Variants of a minibinder against 8-oxo-dGTP diphosphatase

The target was an 8-oxo-dGTP diphosphatase from Myxococcota, possibly a single domain of the enzyme. The site lay mainly on its beta strands, with neighboring loops and helices at the edges.

Target sequence: MSEQTRKRTLVVAGLMAQDGRVLITQRRADQALPLQWEFPGGKVESGEAPTAALARELTEEIGVTVEVGRIWEVLFHAYPAFDLVMLVYACRIVSGEPRAVEVADVQWVETTRLHEWDILPADRPLVERLVAEGVP

Starting binder, 66 residues: RRDYEKDEETERIIDLLLEMARYAKKHGEEELVKKYRKKLKEKFGLDIPPEVLLRVLRYLIEKLER

Backbone model:
Amino acid sequence: MSEQTRKRTLVVAGLMAQDGRVLITQRRADQALPLQWEFPGGKVESGEAPTAALARELTEEIGVTVEVGRIWEVLFHAYPAFDLVMLVYACRIVSGEPRAVEVADVQWVETTRLHEWDILPADRPLVERLVAEGVP
Amino acid sequence: RRDYEKDEETERIIDLLLEMARYAKKHGEEELVKKYRKKLKEKFGLDIPPEVLLRVLRYLIEKLER
Repeated sequence: MSEQTRKRTLVVAGLMAQDGRVLITQRRADQALPLQWEFPGGKVESGEAPTAALARELTEEIGVTVEVGRIWEVLFHAYPAFDLVMLVYACRIVSGEPRAVEVADVQWVETTRLHEWDILPADRPLVERLVAEGVP
Repeated sequence: RRDYEKDEETERIIDLLLEMARYAKKHGEEELVKKYRKKLKEKFGLDIPPEVLLRVLRYLIEKLER
């Protein structure tokens, strides 16, 4: 077998909760896994702290400034070409109103209704925890 | 936006998590979680709650047994 070692990708995601609802965003039509829903975030850039990366990504994607709290969850997901590791941070919006800047859409969703949304496979274990335990 | 580029720090973090799981045959889970939680925080600034890291450990043990 000459298969190469699988690539590993580390991303950060923000969990913002208000009144029993969490914020999810829709991927753009021109992205991989198009139009599916996810918790907003992105890749940590070289030399960048994960919490700084998350704050930057949330400003870029939905135009908010957040206070990044503690890691709430760590998720693994195997895609055909790579393995994903996601650090999920609890976040509090300190300024701005979420809006679709670099995403197709933004929605506040009750945790008990998250299963009605087309959530990325990688994010589904986070949904299961939110349904079972509520918001942090 | 989720970039899927590989980088060296990502590999070091994942390798440390896998190292923890490989020792599960020789050490108790609570001991491993306590030790590696400290390592992740000191080396990478990652403060993972112990119950979360325990779930990661159990997930990785299962994956390594397959």

All structures and outcomes here were predicted by computer, and none was tested by experiment. Each mutant was made from the best design so far and compared with it.

The first mutant, Arg1Met, left computed binding about the same. The starting design could not be placed reliably on the target, and the new methionine, in the loop at the binder's N terminus, only grazed target Gln31. The edit was not kept.

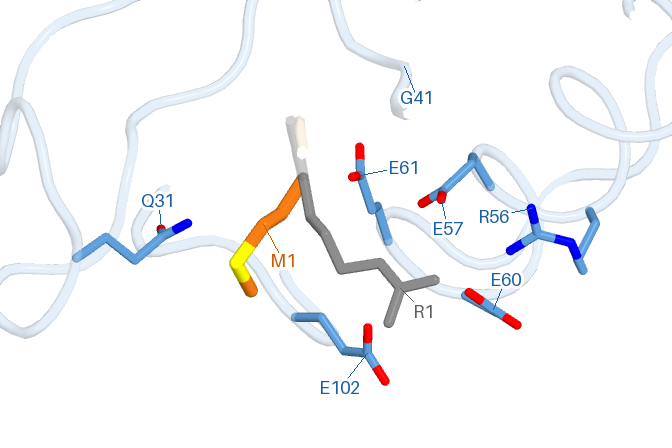
Arg1Met with target residues including Gln31, showing the old side chain in gray, the new one in orange and the target's residues in blue. These views use one predicted model apiece and draw its polar contacts as dashes; some don't hold up in repeat predictions, and the text doesn't count them.

Leu18Tyr, in the binder's first helix, was predicted to strengthen binding greatly. The binder now had a defined position, with Tyr18 lightly touching target Arg8, Phe76 and Asp83. An aromatic ring tipped with a hydroxyl plausibly suited this mix of nonpolar and charged neighbors, although such light contacts hardly explained the whole gain. This became the best design so far.

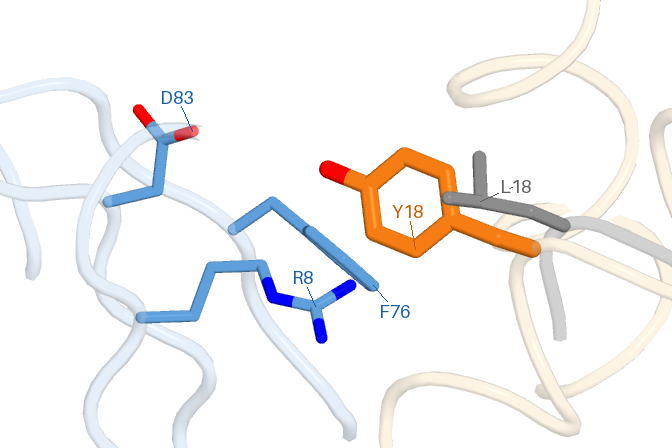
Leu18Tyr with target Arg8, Phe76 and Asp83.

With Leu60Ala, in the third helix, the modelled interface deteriorated sharply. Leu60 had rested against target Phe76, and the mutant had no dependable placement. Alanine's single methyl group was probably too small to cover the ring, and leucine stayed.

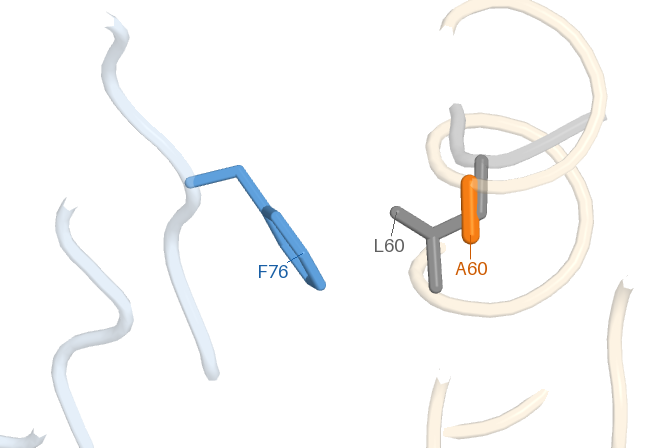
Leu60Ala with target Phe76.

Asp15Glu, in the first helix, was computed to be unfavorable. Asp15 had formed a salt bridge with target Arg8, whereas glutamate, equally charged but one carbon longer, only brushed it. The binder shifted, losing the salt bridge from its Glu11 to Arg8 and the contact of its Thr10 with target Val44. In this setting the extra length seemed to upset the pairing around the arginine, and the mutant was set aside.

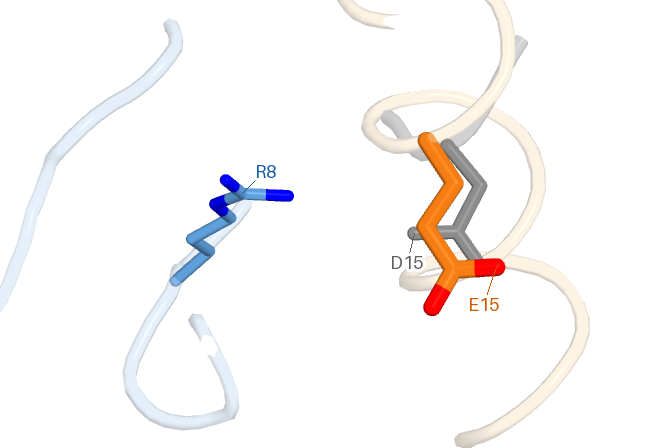
Asp15Glu with target Arg8.

Computed binding went down steeply with Val52Met, in the third helix. Val52 had nestled against target Glu73 and Val74, and with methionine the binder's position became uncertain. A long, flexible side chain may not have fitted where compact valine met the strand. Valine was retained.

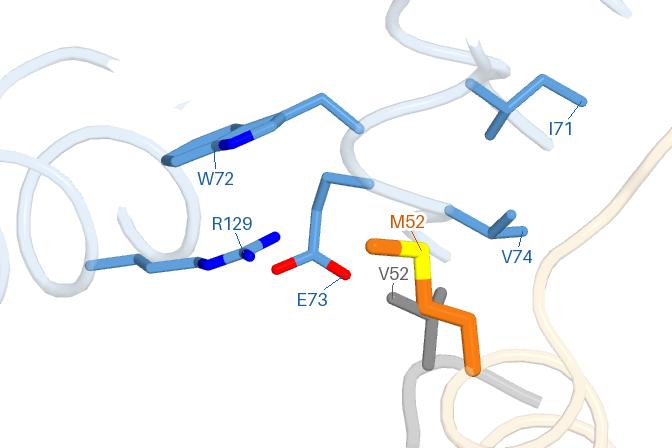
Val52Met with target residues including Glu73 and Val74.

Asp7Tyr, in the loop before the first helix, made little difference to predicted binding. Asp7 had lain against target Ser46, while tyrosine found no lasting partner, which suggested that this contact mattered little. The edit was not adopted.

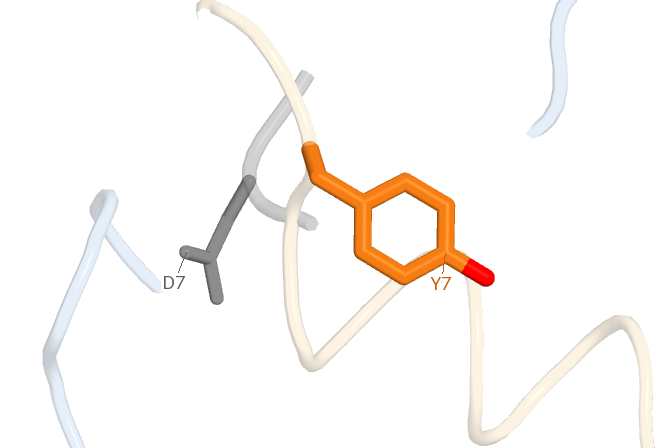
Asp7Tyr, with the old binder overlaid on the new pose and no target residue near enough to draw.

Leu60Lys was predicted to weaken binding severely. Where leucine had covered target Phe76, lysine left the binder without a reliable docking position and was rejected. Taken with the alanine result, this implied that the position needed both bulk and nonpolar character, since lysine is long but carries a charge that is costly to bury.

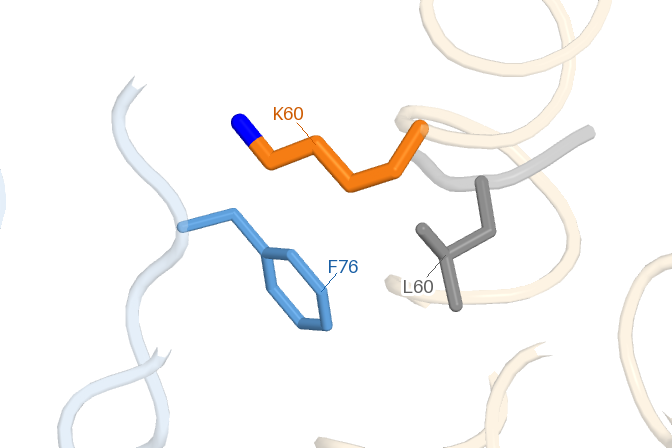
Leu60Lys overlaid on the earlier design's pose, with target Phe76.

Ile48Leu+Arg55His was computed to be highly unfavorable. Ile48, in the loop before the third helix, had leaned on target Val74. Arg55, within that helix, had made a salt bridge to target Glu73 despite the like charge of target Arg129 nearby. The mutant could not be placed with confidence and was dropped. Altered branching at 48 or the shorter, mostly neutral histidine at 55 could have been responsible, but neither edit was tried alone.

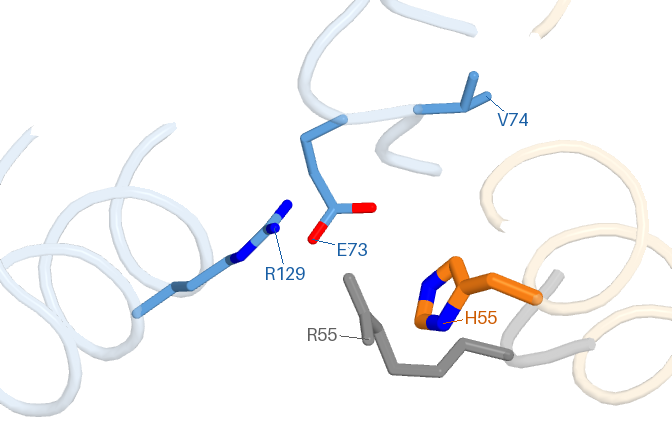
The Arg55His edit with target Glu73, Val74 and Arg129.

Val52Glu sent computed binding far down. Valine's fit against target Glu73 and Val74 gave way to an uncertain placement, so valine stayed. Repulsion from Glu73 may have contributed, but neutral methionine had also fared badly, which pointed to size and shape as a shared cause.

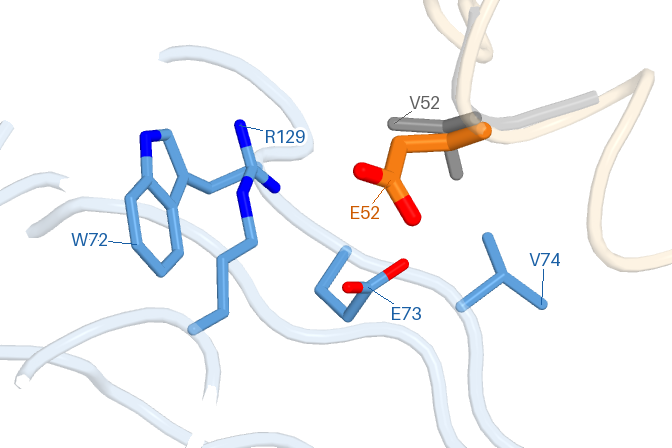
Val52Glu overlaid on the earlier design's pose, with target Trp72, Glu73, Val74 and Arg129.

With Thr10Met, in the first helix, the modelled interface deteriorated. Methionine touched target Leu10 and Val44 as threonine had, but the binder moved and its Glu11 lost the salt bridge to target Arg8. The larger side chain apparently kept its own partners at a neighbor's expense, and it was not carried forward.

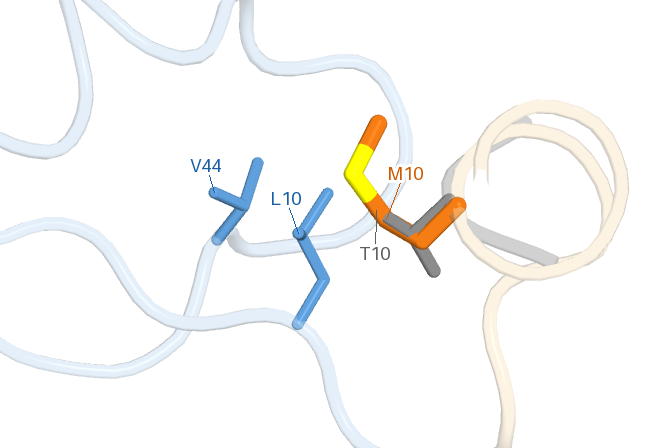
Thr10Met with target Leu10 and Val44.

Tyr4Arg was computed to be roughly neutral. Neither side chain at this position in the N-terminal loop held a steady contact with the target, which probably explained the tolerance. The best design so far was unchanged.

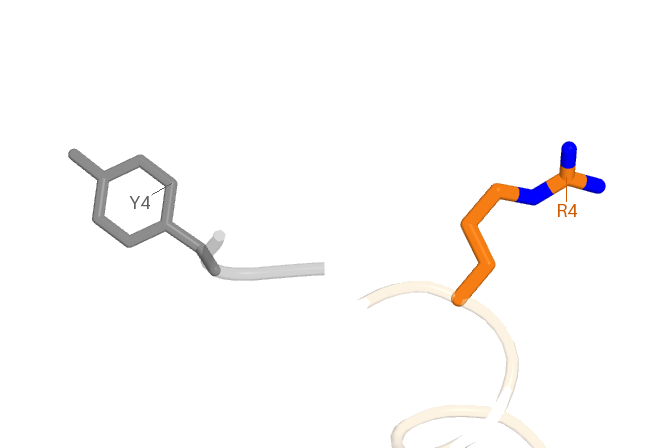
Tyr4Arg, with the old binder overlaid on the new pose and no target residue near enough to draw.

Thr10Leu+Arg55Gln was predicted to weaken binding greatly. Binder Thr10 had met target Leu10 and Val44, and binder Arg55 had paired with target Glu73, but the mutant had no trustworthy placement and was discarded. Leucine added bulk, and neutral glutamine could not form a salt bridge. Both mutants lacking Arg55 had now done very poorly, though each carried a second edit that might have been to blame.

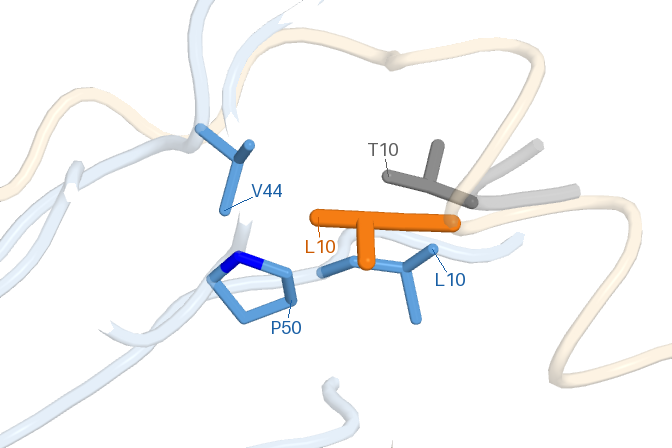
The Thr10Leu edit with target Leu10, Val44 and Pro50.

Val52Thr+Val56Met made the modelled interface deteriorate badly. The valines sat a turn apart on the third helix, Val52 against target Glu73 and Val74, and Val56 against target Val74 and Phe76. With a polar hydroxyl at one and a longer chain at the other, the binder no longer docked convincingly. Either edit might have spoiled the close nonpolar fit, and neither was kept.

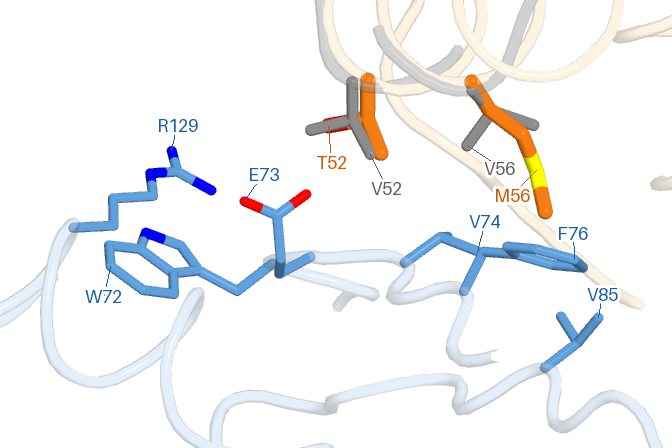
Val52Thr+Val56Met with target residues including Glu73, Val74 and Phe76.

With Arg66Leu, at the binder's C terminus, computed binding went up. Neither residue made lasting contact with the target, so local contacts did not explain the gain. Elsewhere, binder Tyr18 settled more fully against target Phe76, suggesting an indirect effect. The edit joined Leu18Tyr in the best design so far.

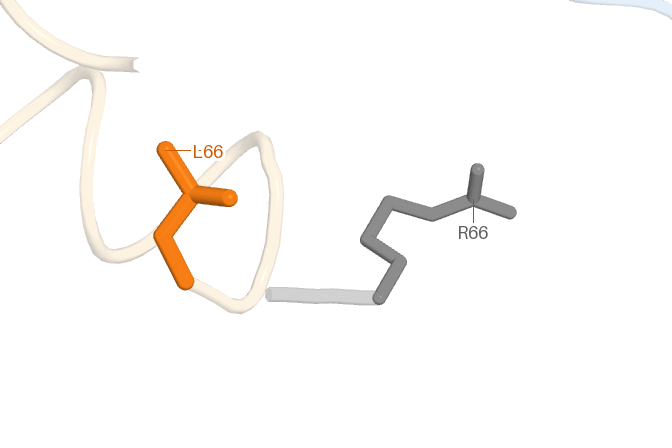
Arg66Leu, with the old binder overlaid on the new pose and no target residue near enough to draw.

Asp15Glu, now tried alongside Leu66, was again computed to be unfavorable. Aspartate's salt bridge to target Arg8 disappeared, glutamate held no steady contact, and binder Glu11 once more lost its own bridge to that arginine. The mutant was not kept.

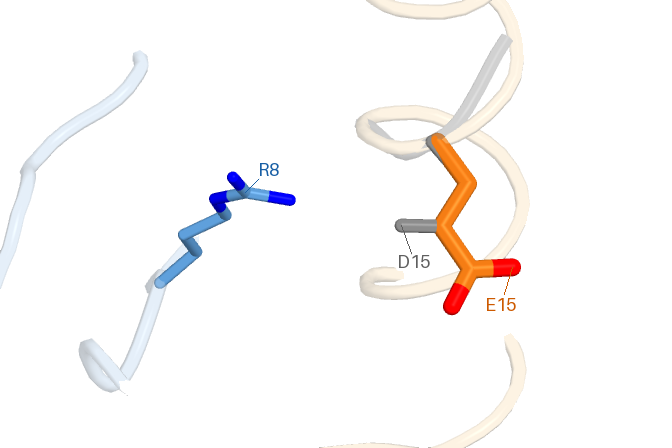
Asp15Glu in the Leu66 design, with target Arg8.

Thr10Met, repeated on the same design, was predicted to weaken binding. Threonine had touched target Leu10 and Val44, while methionine kept only Val44. The binder shifted again, consistent with a side chain too large for the spot, and threonine remained.

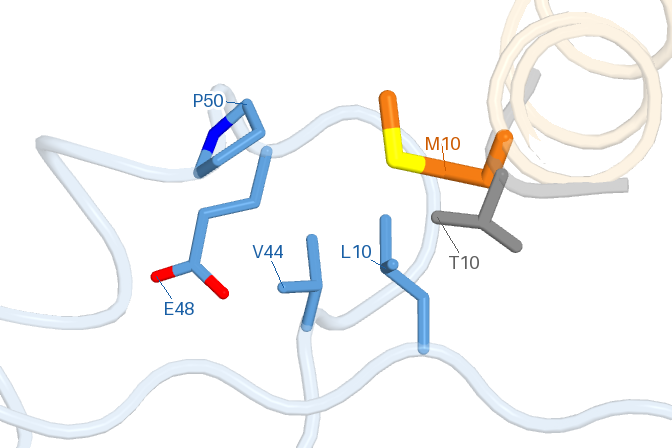
Thr10Met with target Leu10, Val44, Glu48 and Pro50.

With Asp15Glu+Leu32Thr, the modelled interface improved. Position 32, in the second helix, had no steady target contact before or after, but the binder shifted and Glu15 preserved the salt bridge to target Arg8. Binder Thr10 exchanged target Val44 for Thr9, binder Ile14 exchanged target Leu10 for Phe76, and binder Glu11 came to lie against Arg8. Binder Lys63 lost its salt bridge to target Asp83.

Since Asp15Glu alone had been unfavorable in the same design, Leu32Thr made the difference when glutamate was present, perhaps by adjusting how the helices sat together. Its effect without Glu15 was not tested. Both edits were kept.

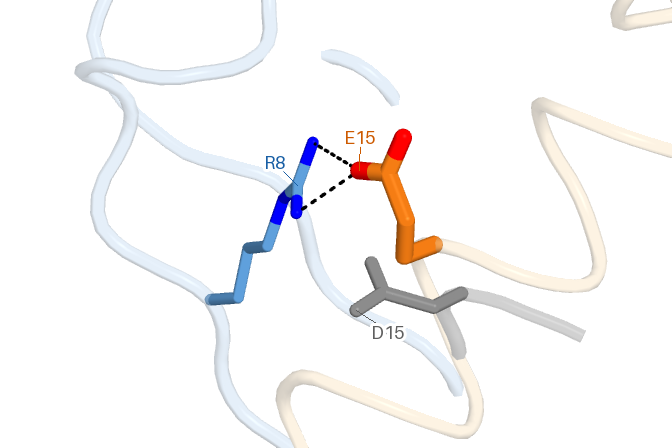
The Asp15Glu edit of Asp15Glu+Leu32Thr, with target Arg8.

The best design overall was Asp15Glu+Leu18Tyr+Leu32Thr+Arg66Leu. Its interface was modelled with confidence, and its predicted binding was far better than that of the starting design.

Final sequence: RRDYEKDEETERIIELLYEMARYAKKHGEEETVKKYRKKLKEKFGLDIPPEVLLRVLRYLIEKLEL

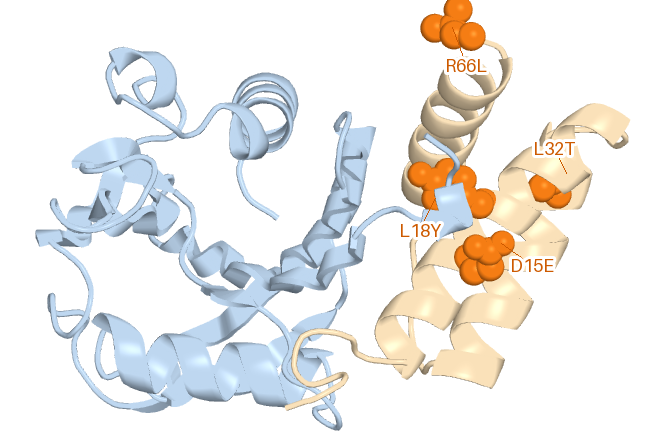
The whole final complex, with the target in pale blue, the binder in pale orange and the side chains that differ from the start as orange spheres.

The predictions favored a binder that covered target Val74 and Phe76 with closely fitting nonpolar side chains. That meant compact valine at binder position 52 and leucine at 60, accompanied in the final model by Ile14, Leu17, Ile48, Val56 and Tyr59. Tyr59 also hydrogen bonded to the backbone of target Ala78, while binder Leu46 and Pro49 covered target Ile71. Tyrosine was strongly favored over leucine at 18, where it ended up against target Glu3, Arg8 and Phe76 and hydrogen bonded to target Asp83.

Around this core, the favored design matched the target's charges, with acidic side chains at binder positions 11 and 15 for target Arg8, and arginines at 22 and 55 for target Glu3 and Glu73, respectively. The predictions argued against a tiny or charged residue at 60, a longer one at 52, methionine at 10, and glutamate at 15 without Thr32. Less certainly, because those edits came only in pairs, they also argued against replacing binder Ile48, Arg55 or Val56.